The surface this binder covers is a mixed one. Three strands offer polar side chains interspersed with small and greasy ones, one flank comes from a helix, and the rim holds a loop rich in arginine and the phenylalanine that ends the chain. The target is a heavy-metal-associated domain-containing protein from Pseudoflavonifractor, and the binder is an 84-residue minibinder. Every structure and every effect described here was computed by a prediction model, and none has been tested in the laboratory.

Target sequence: MDSQHAYFSIANLNGTRGAAQIMQQLNTTPGVLSVQVSIRRQQVAVQYDASGIQQPQIRQKLSDMGYQSSTALSF
Starting binder: MSVSMKKLAVAVAKLKKKKADELSKADLEELAKLADNAYNDNPKSLEAMGIKKAAAILKRVIKNGGKISKKDVSDVKFNFRFVD

Structure prediction before any mutation:
């Protein structure tokens, strides 16, 4: 397992309902290990297994939910 | 933002500046206490799950003697990502 962290800025994150949707959809995606969401920062942090999923696939999941995303810098 | 969340945020900012070998058992105990307080005051916040997970890691490390690994520091920092 090749655990990595990725951080995304998200346009138009729609309150707590949108955050819950993102958490539910990403947490059930194979290869995604953990998800944190900030409505205030409009950001999503994802811990993932790089052998099972890559950042472009994570971004595609966000796009499928209707969100435009860009890569944010880590800690 | 609650006082407990602000206190945790200050401690997390200091954590960000430290390497694993610069974190004492007392540092971990303080972080765990602040995390518990912040969770108890804000259990339905979006940060609550991360705070709870970070606290669990810290408590496990404390129980095992207080020497935190680089991986555990990375996971704690991830789980505190949005505590500010």
């Amino acid at each position: 397992m090749d655990s990595q962290h990725a951080y995304f800025s998200i346009a138009n994150l729609n309150g707590t309902r949108g955050a819950a949707q993102i958490m539910q959809q990403l947490n059930t995606t194979p290869g995604v290990l953990s998800v944190q969401v900030s409505i205030r920062r409009q950001q999503v942090a994802v811990q993932y297994d790089a052998s099972g999923i890559q950042q472009p696939q994570i971004r595609q999941k966000l796009s499928d939910m209707g969100y435009q995303s860009s890569t944010a810098l880590s800690f | 933002m609650s006082v407990s969340m602000k206190k945790l945020a200050v401690a997390v900012a200091k954590l960000k500046k430290k390497k694993a070998d610069e974190l004492s058992k007392a540092d971990l105990e303080e972080l765990a206490k602040l995390a518990d307080n912040a969770y108890n005051d804000n259990p339905k916040s979006l940060e609550a799950m991360g705070i709870k997970k970070a606290a669990a890691i810290l408590k496990r490390v404390i129980k095992n003697g207080g020497k935190i690994s680089k991986k555990d520091v990375s996971d704690v920092k991830f789980n505190f990502r949005f505590v500010d």

In the starting model, two binder aromatics covered much of the strands. Phe78, on the last helix, lay across target His5, Tyr7, Ser34, Gln36, Ala45, Val46 and Gln47. Phe82, in the tail after that helix, covered Gln36 through Ser38, Arg41 and Gln43 through Ala45. Around them, binder Leu46 met Ala19 and Ile39, Asn79 hydrogen-bonded to Gln36, and Asp84 formed salt bridges with Arg40 and Arg41. This was the first parent.

The first step put isoleucine in place of Leu46, in the loop before the third helix. The variant ranked lower, so the parent stayed. Leucine had touched target Ala19 and Ile39; isoleucine kept Ile39 but exchanged Ala19 for Val37. Both side chains are greasy and similar in size, so the shift in contacts may matter more than the chemistry.

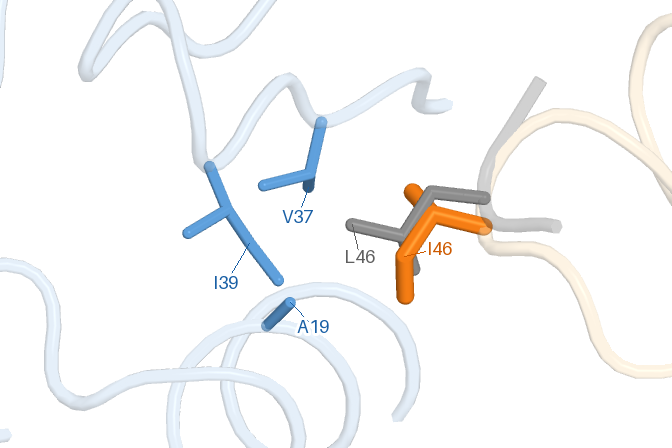
Isoleucine in place of binder Leu46, near target Ala19, Val37 and Ile39; the old side chain is gray, the new one orange and the target's residues blue. Dashes in these pictures mark polar contacts in a single prediction; the text counts only contacts that most of the models share.

Next came glutamine in place of Phe82, in the tail. It was predicted to destabilize the complex strongly, and the parent was kept. The phenylalanine had covered seven target residues, from Gln36 to Ala45; for glutamine the model settled on no reliable placement. A likely reason is that a polar chain cannot replace a broad aromatic one here.

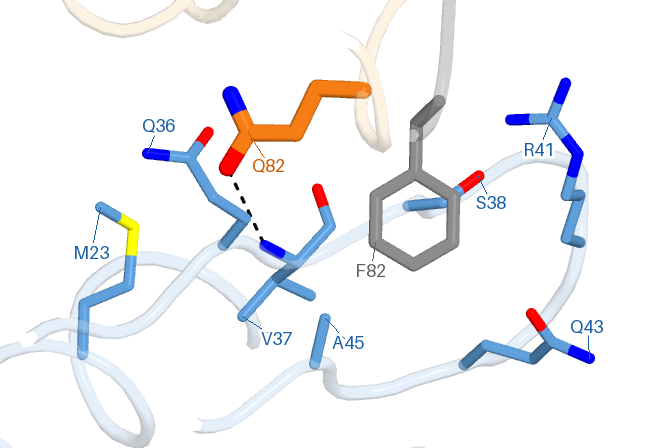
Glutamine in place of binder Phe82, with target Met23, Gln36, Val37, Ser38, Arg41, Gln43 and Ala45.

The following step combined three substitutions: leucine in place of Phe78, tyrosine in place of Phe80, and leucine in place of Asp84. The trio ranked far lower and was dropped. Phe78 had spanned the strands, Asp84 had paired with two arginines, and Phe80 had no lasting contact with the target. The new pose was too uncertain to read. Losing the acid's charge probably hurt, but the three changes cannot be separated.

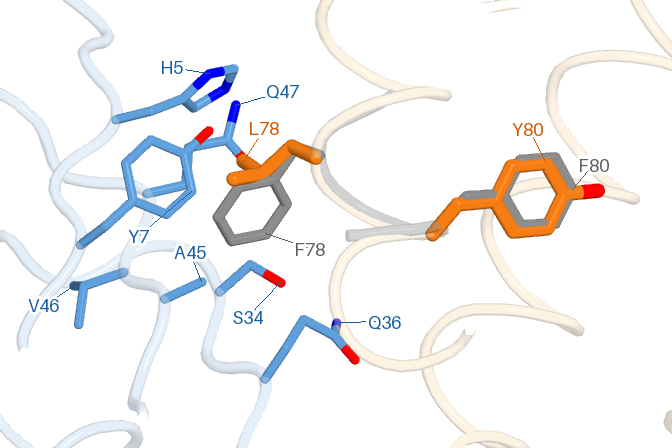
Leucine in place of binder Phe78 and tyrosine in place of Phe80, laid onto the earlier pose, with target His5, Tyr7, Ser34, Gln36, Ala45, Val46 and Gln47.

Then lysine took the place of Arg81, at the start of the tail. This one ranked higher and became the new parent. The arginine had touched target Tyr7 and Ser74, hydrogen-bonded to the backbone of Leu73, and sat close to Arg41, a like charge. Lysine touched Tyr7 and Gln36 and bonded to the backbone of Phe75 instead. Easing the repulsion near Arg41 may explain the gain. Nearby, Asn79 also picked up a hydrogen bond to Ser34.

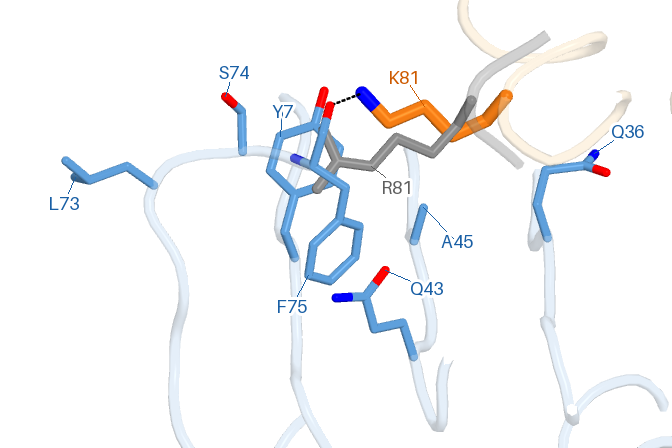
Lysine in place of binder Arg81, with target Tyr7, Gln36, Gln43, Ala45, Leu73, Ser74 and Phe75.

On that parent, three substitutions arrived together: proline in place of Met1, isoleucine in place of Leu46, and glutamine in place of Asn79. The set was predicted to stabilize the complex, and all three were carried forward. Residue 1 had no steady target contact before or after. Ile46 now reached Thr16, Ala19, Val37 and Ile39, and Gln79, on the last helix, hydrogen-bonded to both Ser34 and Gln36, where asparagine had held only Ser34. The wider contacts may have helped, though no single change earns the credit.

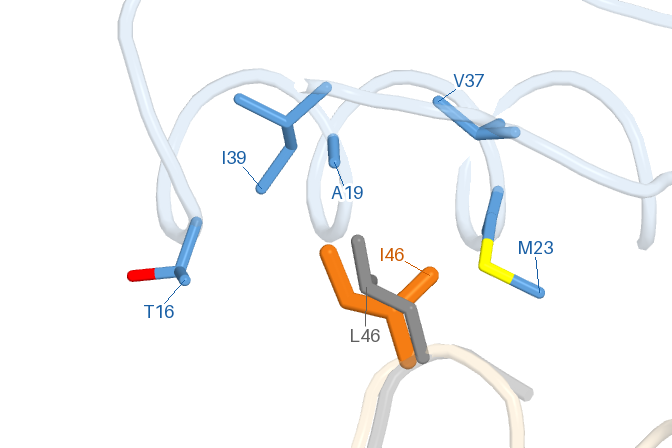
Isoleucine in place of binder Leu46, with target Thr16, Ala19, Met23, Val37 and Ile39.

Another trio followed: arginine in place of Lys6, leucine in place of Phe78, and asparagine in place of Gln79. It ranked far lower, and the parent stood. Lys6, on the first helix, had not been in steady contact with the target, whereas Phe78 and Gln79 both had. None of the new side chains was placed with confidence, so the contacts cannot say which change did the damage.

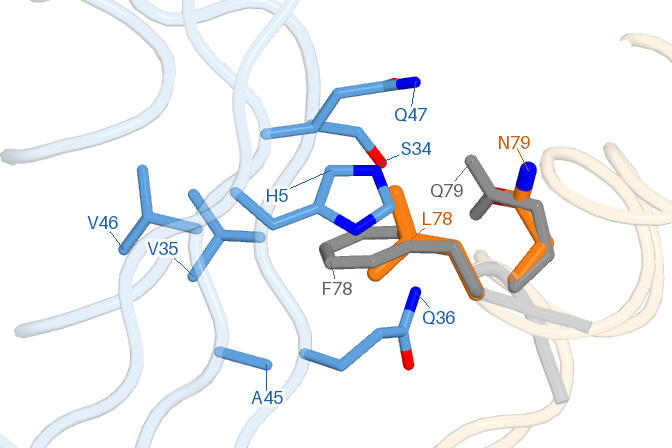
Leucine in place of binder Phe78 and asparagine in place of Gln79, laid onto the earlier pose, with target His5, Ser34, Val35, Gln36, Ala45, Val46 and Gln47.

The next step tried leucine in place of Phe78 on its own. A large destabilization was predicted, and the phenylalanine stayed. It had covered His5, Ser34, Val35, Gln36, Ala45, Val46 and Gln47; leucine held only His5 and Gln47. The smaller, non-aromatic chain presumably left much of the strand surface uncovered.

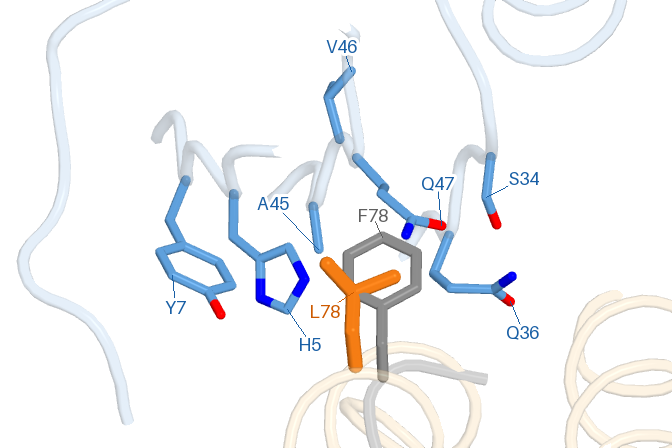
Leucine in place of binder Phe78, with target His5, Tyr7, Ser34, Gln36, Ala45, Val46 and Gln47.

After that came methionine in place of Leu28, serine in place of Gly50, and leucine in place of Gln79. Together they ranked far lower and were rejected. Position 28, on the second helix, made no steady contact either way. Ser50, on the third helix, gained a hydrogen bond to target Gln36, but Leu79 gave up those to Ser34 and Gln36. Leucine cannot make side-chain hydrogen bonds, a plausible part of the loss, though the trio leaves it unproven.

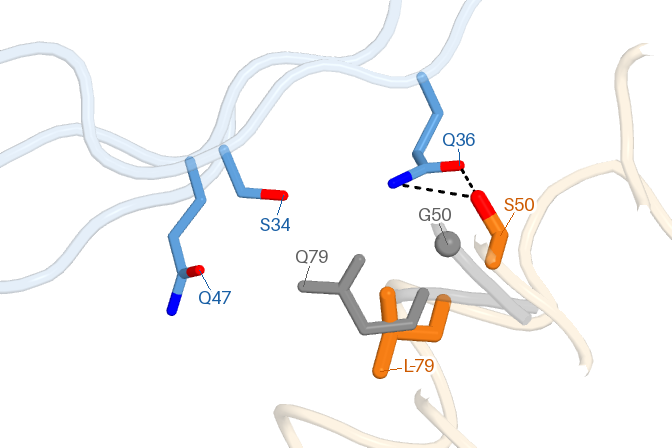
Leucine in place of binder Gln79 and serine in place of Gly50, with target Ser34, Gln36 and Gln47.

Position 82 came up next, with leucine in place of Phe82. The variant ranked far lower, and the parent was kept. By then the phenylalanine also touched Phe75, besides Gln36, Val37, Ser38, Arg41, Gln43 and Ala45. Leucine had no dependable pose. It is greasy too, so grease alone seems not to be enough; the aromatic ring's breadth probably counts.

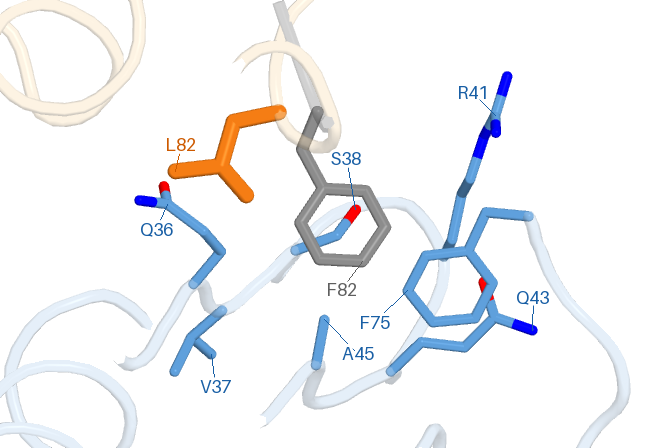
Leucine in place of binder Phe82, with target Gln36, Val37, Ser38, Arg41, Gln43, Ala45 and Phe75.

The next trio was glycine in place of Asp21, leucine in place of Ile46, and asparagine in place of Gln79. It was predicted to destabilize the complex strongly, and nothing was kept. Position 21, in a loop, had no steady contact. Leu46 lost Thr16 and Val37, while Asn79 kept both hydrogen bonds. Lys81 also drew close to Arg41, a like charge. The contacts suggest several small losses but do not single one out.

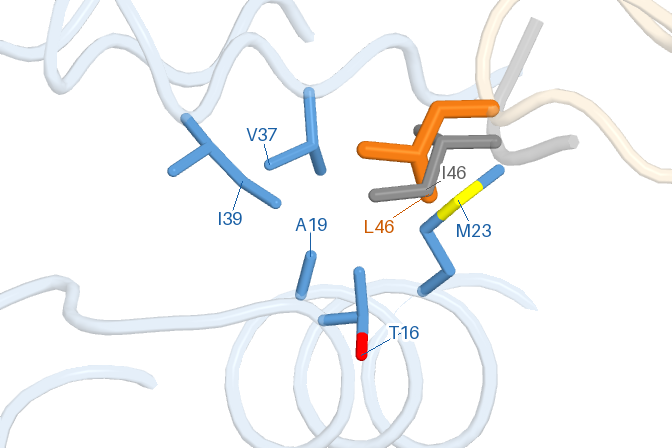
Leucine in place of binder Ile46, with target Thr16, Ala19, Met23, Val37 and Ile39.

Phenylalanine in place of Ile46, glutamate in place of Asp75, and tyrosine in place of Phe82 were then tried together. They ranked far lower, so the parent held. Phe46 gained Ala20 but lost Val37. Glu75, on the last helix, kept its hydrogen bond to Gln47. Tyr82 bonded to Gln43 and kept every earlier contact except Phe75. So modest a change in contacts does not explain so large a drop.

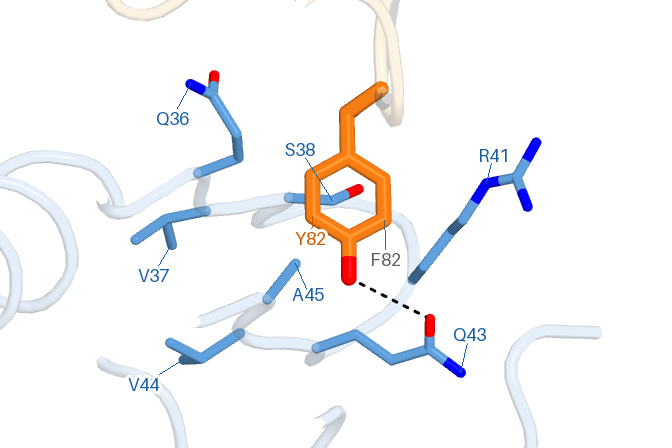
Tyrosine in place of binder Phe82, with target Gln36, Val37, Ser38, Arg41, Gln43, Val44 and Ala45.

Next, leucine replaced Phe78, glutamate replaced Lys81, and lysine replaced Phe82. The combination ranked far lower and was set aside. In the parent, the two aromatics spanned the strands and Lys81 lay against Gln36; no new side chain had a trustworthy position. Lysine at 82 would put positive charge near Arg41, a likely penalty, but the effects are tangled.

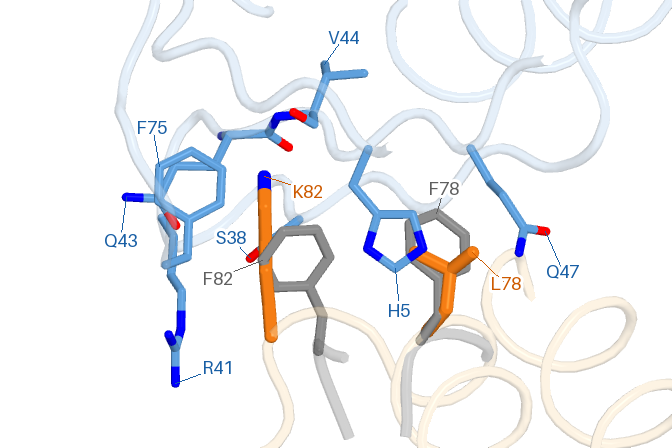
Lysine in place of binder Phe82 and leucine in place of Phe78, laid onto the earlier pose, with target His5, Ser38, Arg41, Gln43, Val44, Gln47 and Phe75.

A single small change followed: alanine in place of Gly50, on the third helix. The model predicted a large destabilization, and glycine stayed. Both residues only grazed target Gln36. Elsewhere, Lys81 lost Gln36 and Phe82 lost Phe75, but these contacts hardly account for the size of the effect.

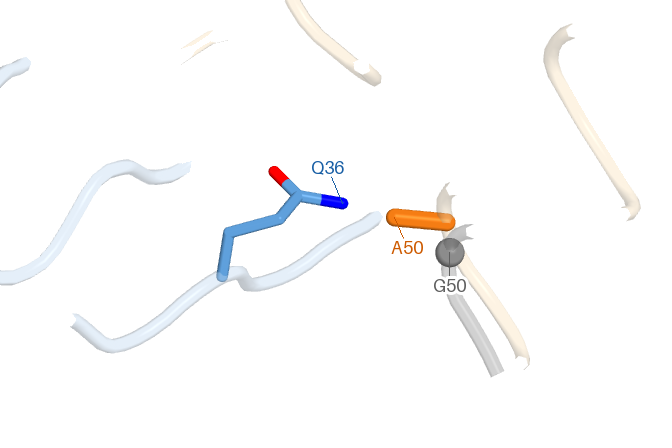
Alanine in place of binder Gly50, with target Gln36.

Glutamine in place of Glu47, also on the third helix, came next. It ranked level with the parent and was not adopted. Neither side chain made steady contact with the target, which fits the absence of any clear effect.

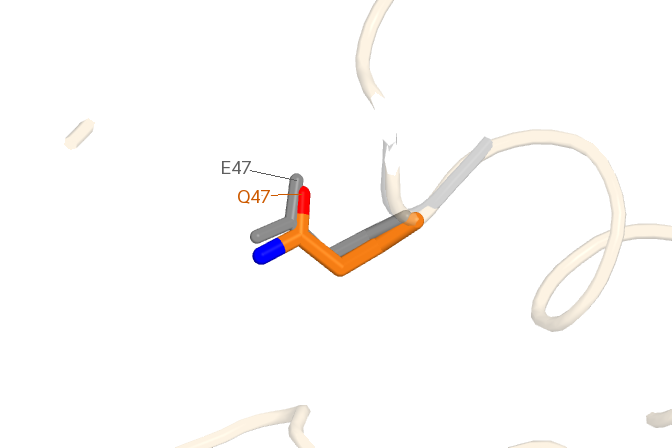
Glutamine in place of binder Glu47, with no target residue close enough to be drawn.

Then histidine went in place of Ile46. It ranked lower, and the parent remained. Histidine kept Ala19, Val37 and Ile39 and hydrogen-bonded to the backbone of Val37, but lost Thr16. A polar ring is probably less at home in this largely greasy patch.

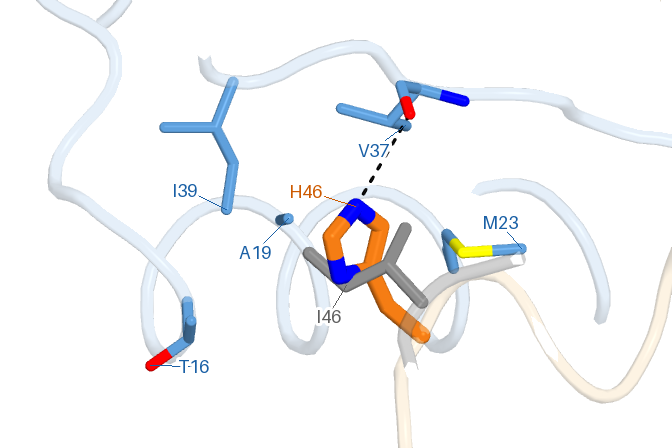
Histidine in place of binder Ile46, with target Thr16, Ala19, Met23, Val37 and Ile39.

Isoleucine in place of Phe82 was the next substitution. It ranked far lower, and the phenylalanine was retained. Isoleucine touched only Gln36 and Val37, losing Ser38, Arg41, Gln43, Ala45 and Phe75. Binder Val12 and Lys16 moved onto Phe75, without making up the difference. The smaller side chain likely covers too little.

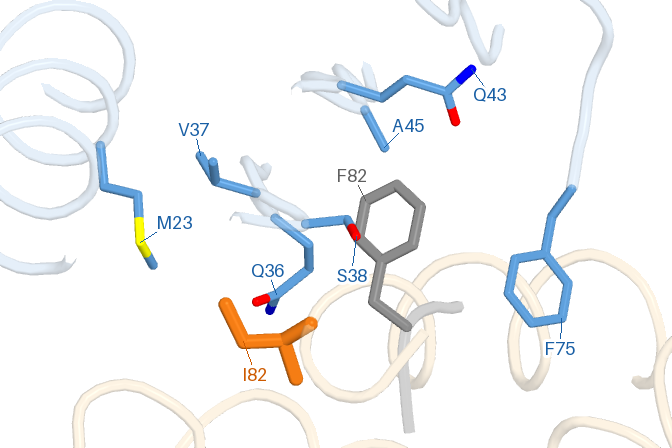
Isoleucine in place of binder Phe82, with target Met23, Gln36, Val37, Ser38, Gln43, Ala45 and Phe75.

That was the last step. The best design was therefore the parent carrying Pro1, Ile46, Gln79 and Lys81, which ranked far higher than the starting binder.

Final binder: PSVSMKKLAVAVAKLKKKKADELSKADLEELAKLADNAYNDNPKSIEAMGIKKAAAILKRVIKNGGKISKKDVSDVKFQFKFVD

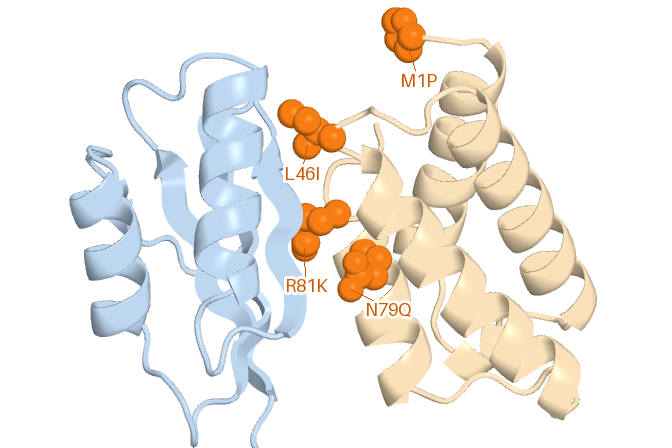
The whole final complex, with the target pale blue, the binder pale orange, and the side chains that differ from the start as orange spheres.

So what does this target want from a binder? The predictions favor two broad aromatics across its strands, phenylalanine at 78 and at 82. Leucine alone failed at both, and glutamine and isoleucine alone failed at 82; tyrosine there remains unsettled, because it came with other changes. At 46, a greasy side chain facing Thr16, Ala19, Val37 and Ile39 is favored over histidine. Isoleucine's advantage over leucine depended on the background: it ranked lower alone in the starting design, yet belonged to a set that ranked higher later.

At 79, a side chain able to hydrogen-bond to Ser34 and Gln36 looks sensible, with glutamine present in the best design, though it was never isolated from its companions. At 81, lysine is preferred to arginine beside Arg41. Asp84 suits the arginine pair by charge, but its replacement was tested only in company. Gly50 is best left alone, for reasons the contacts do not reveal. Above all, the predictions warn against shrinking the two phenylalanines or putting a polar side chain in place of Phe82.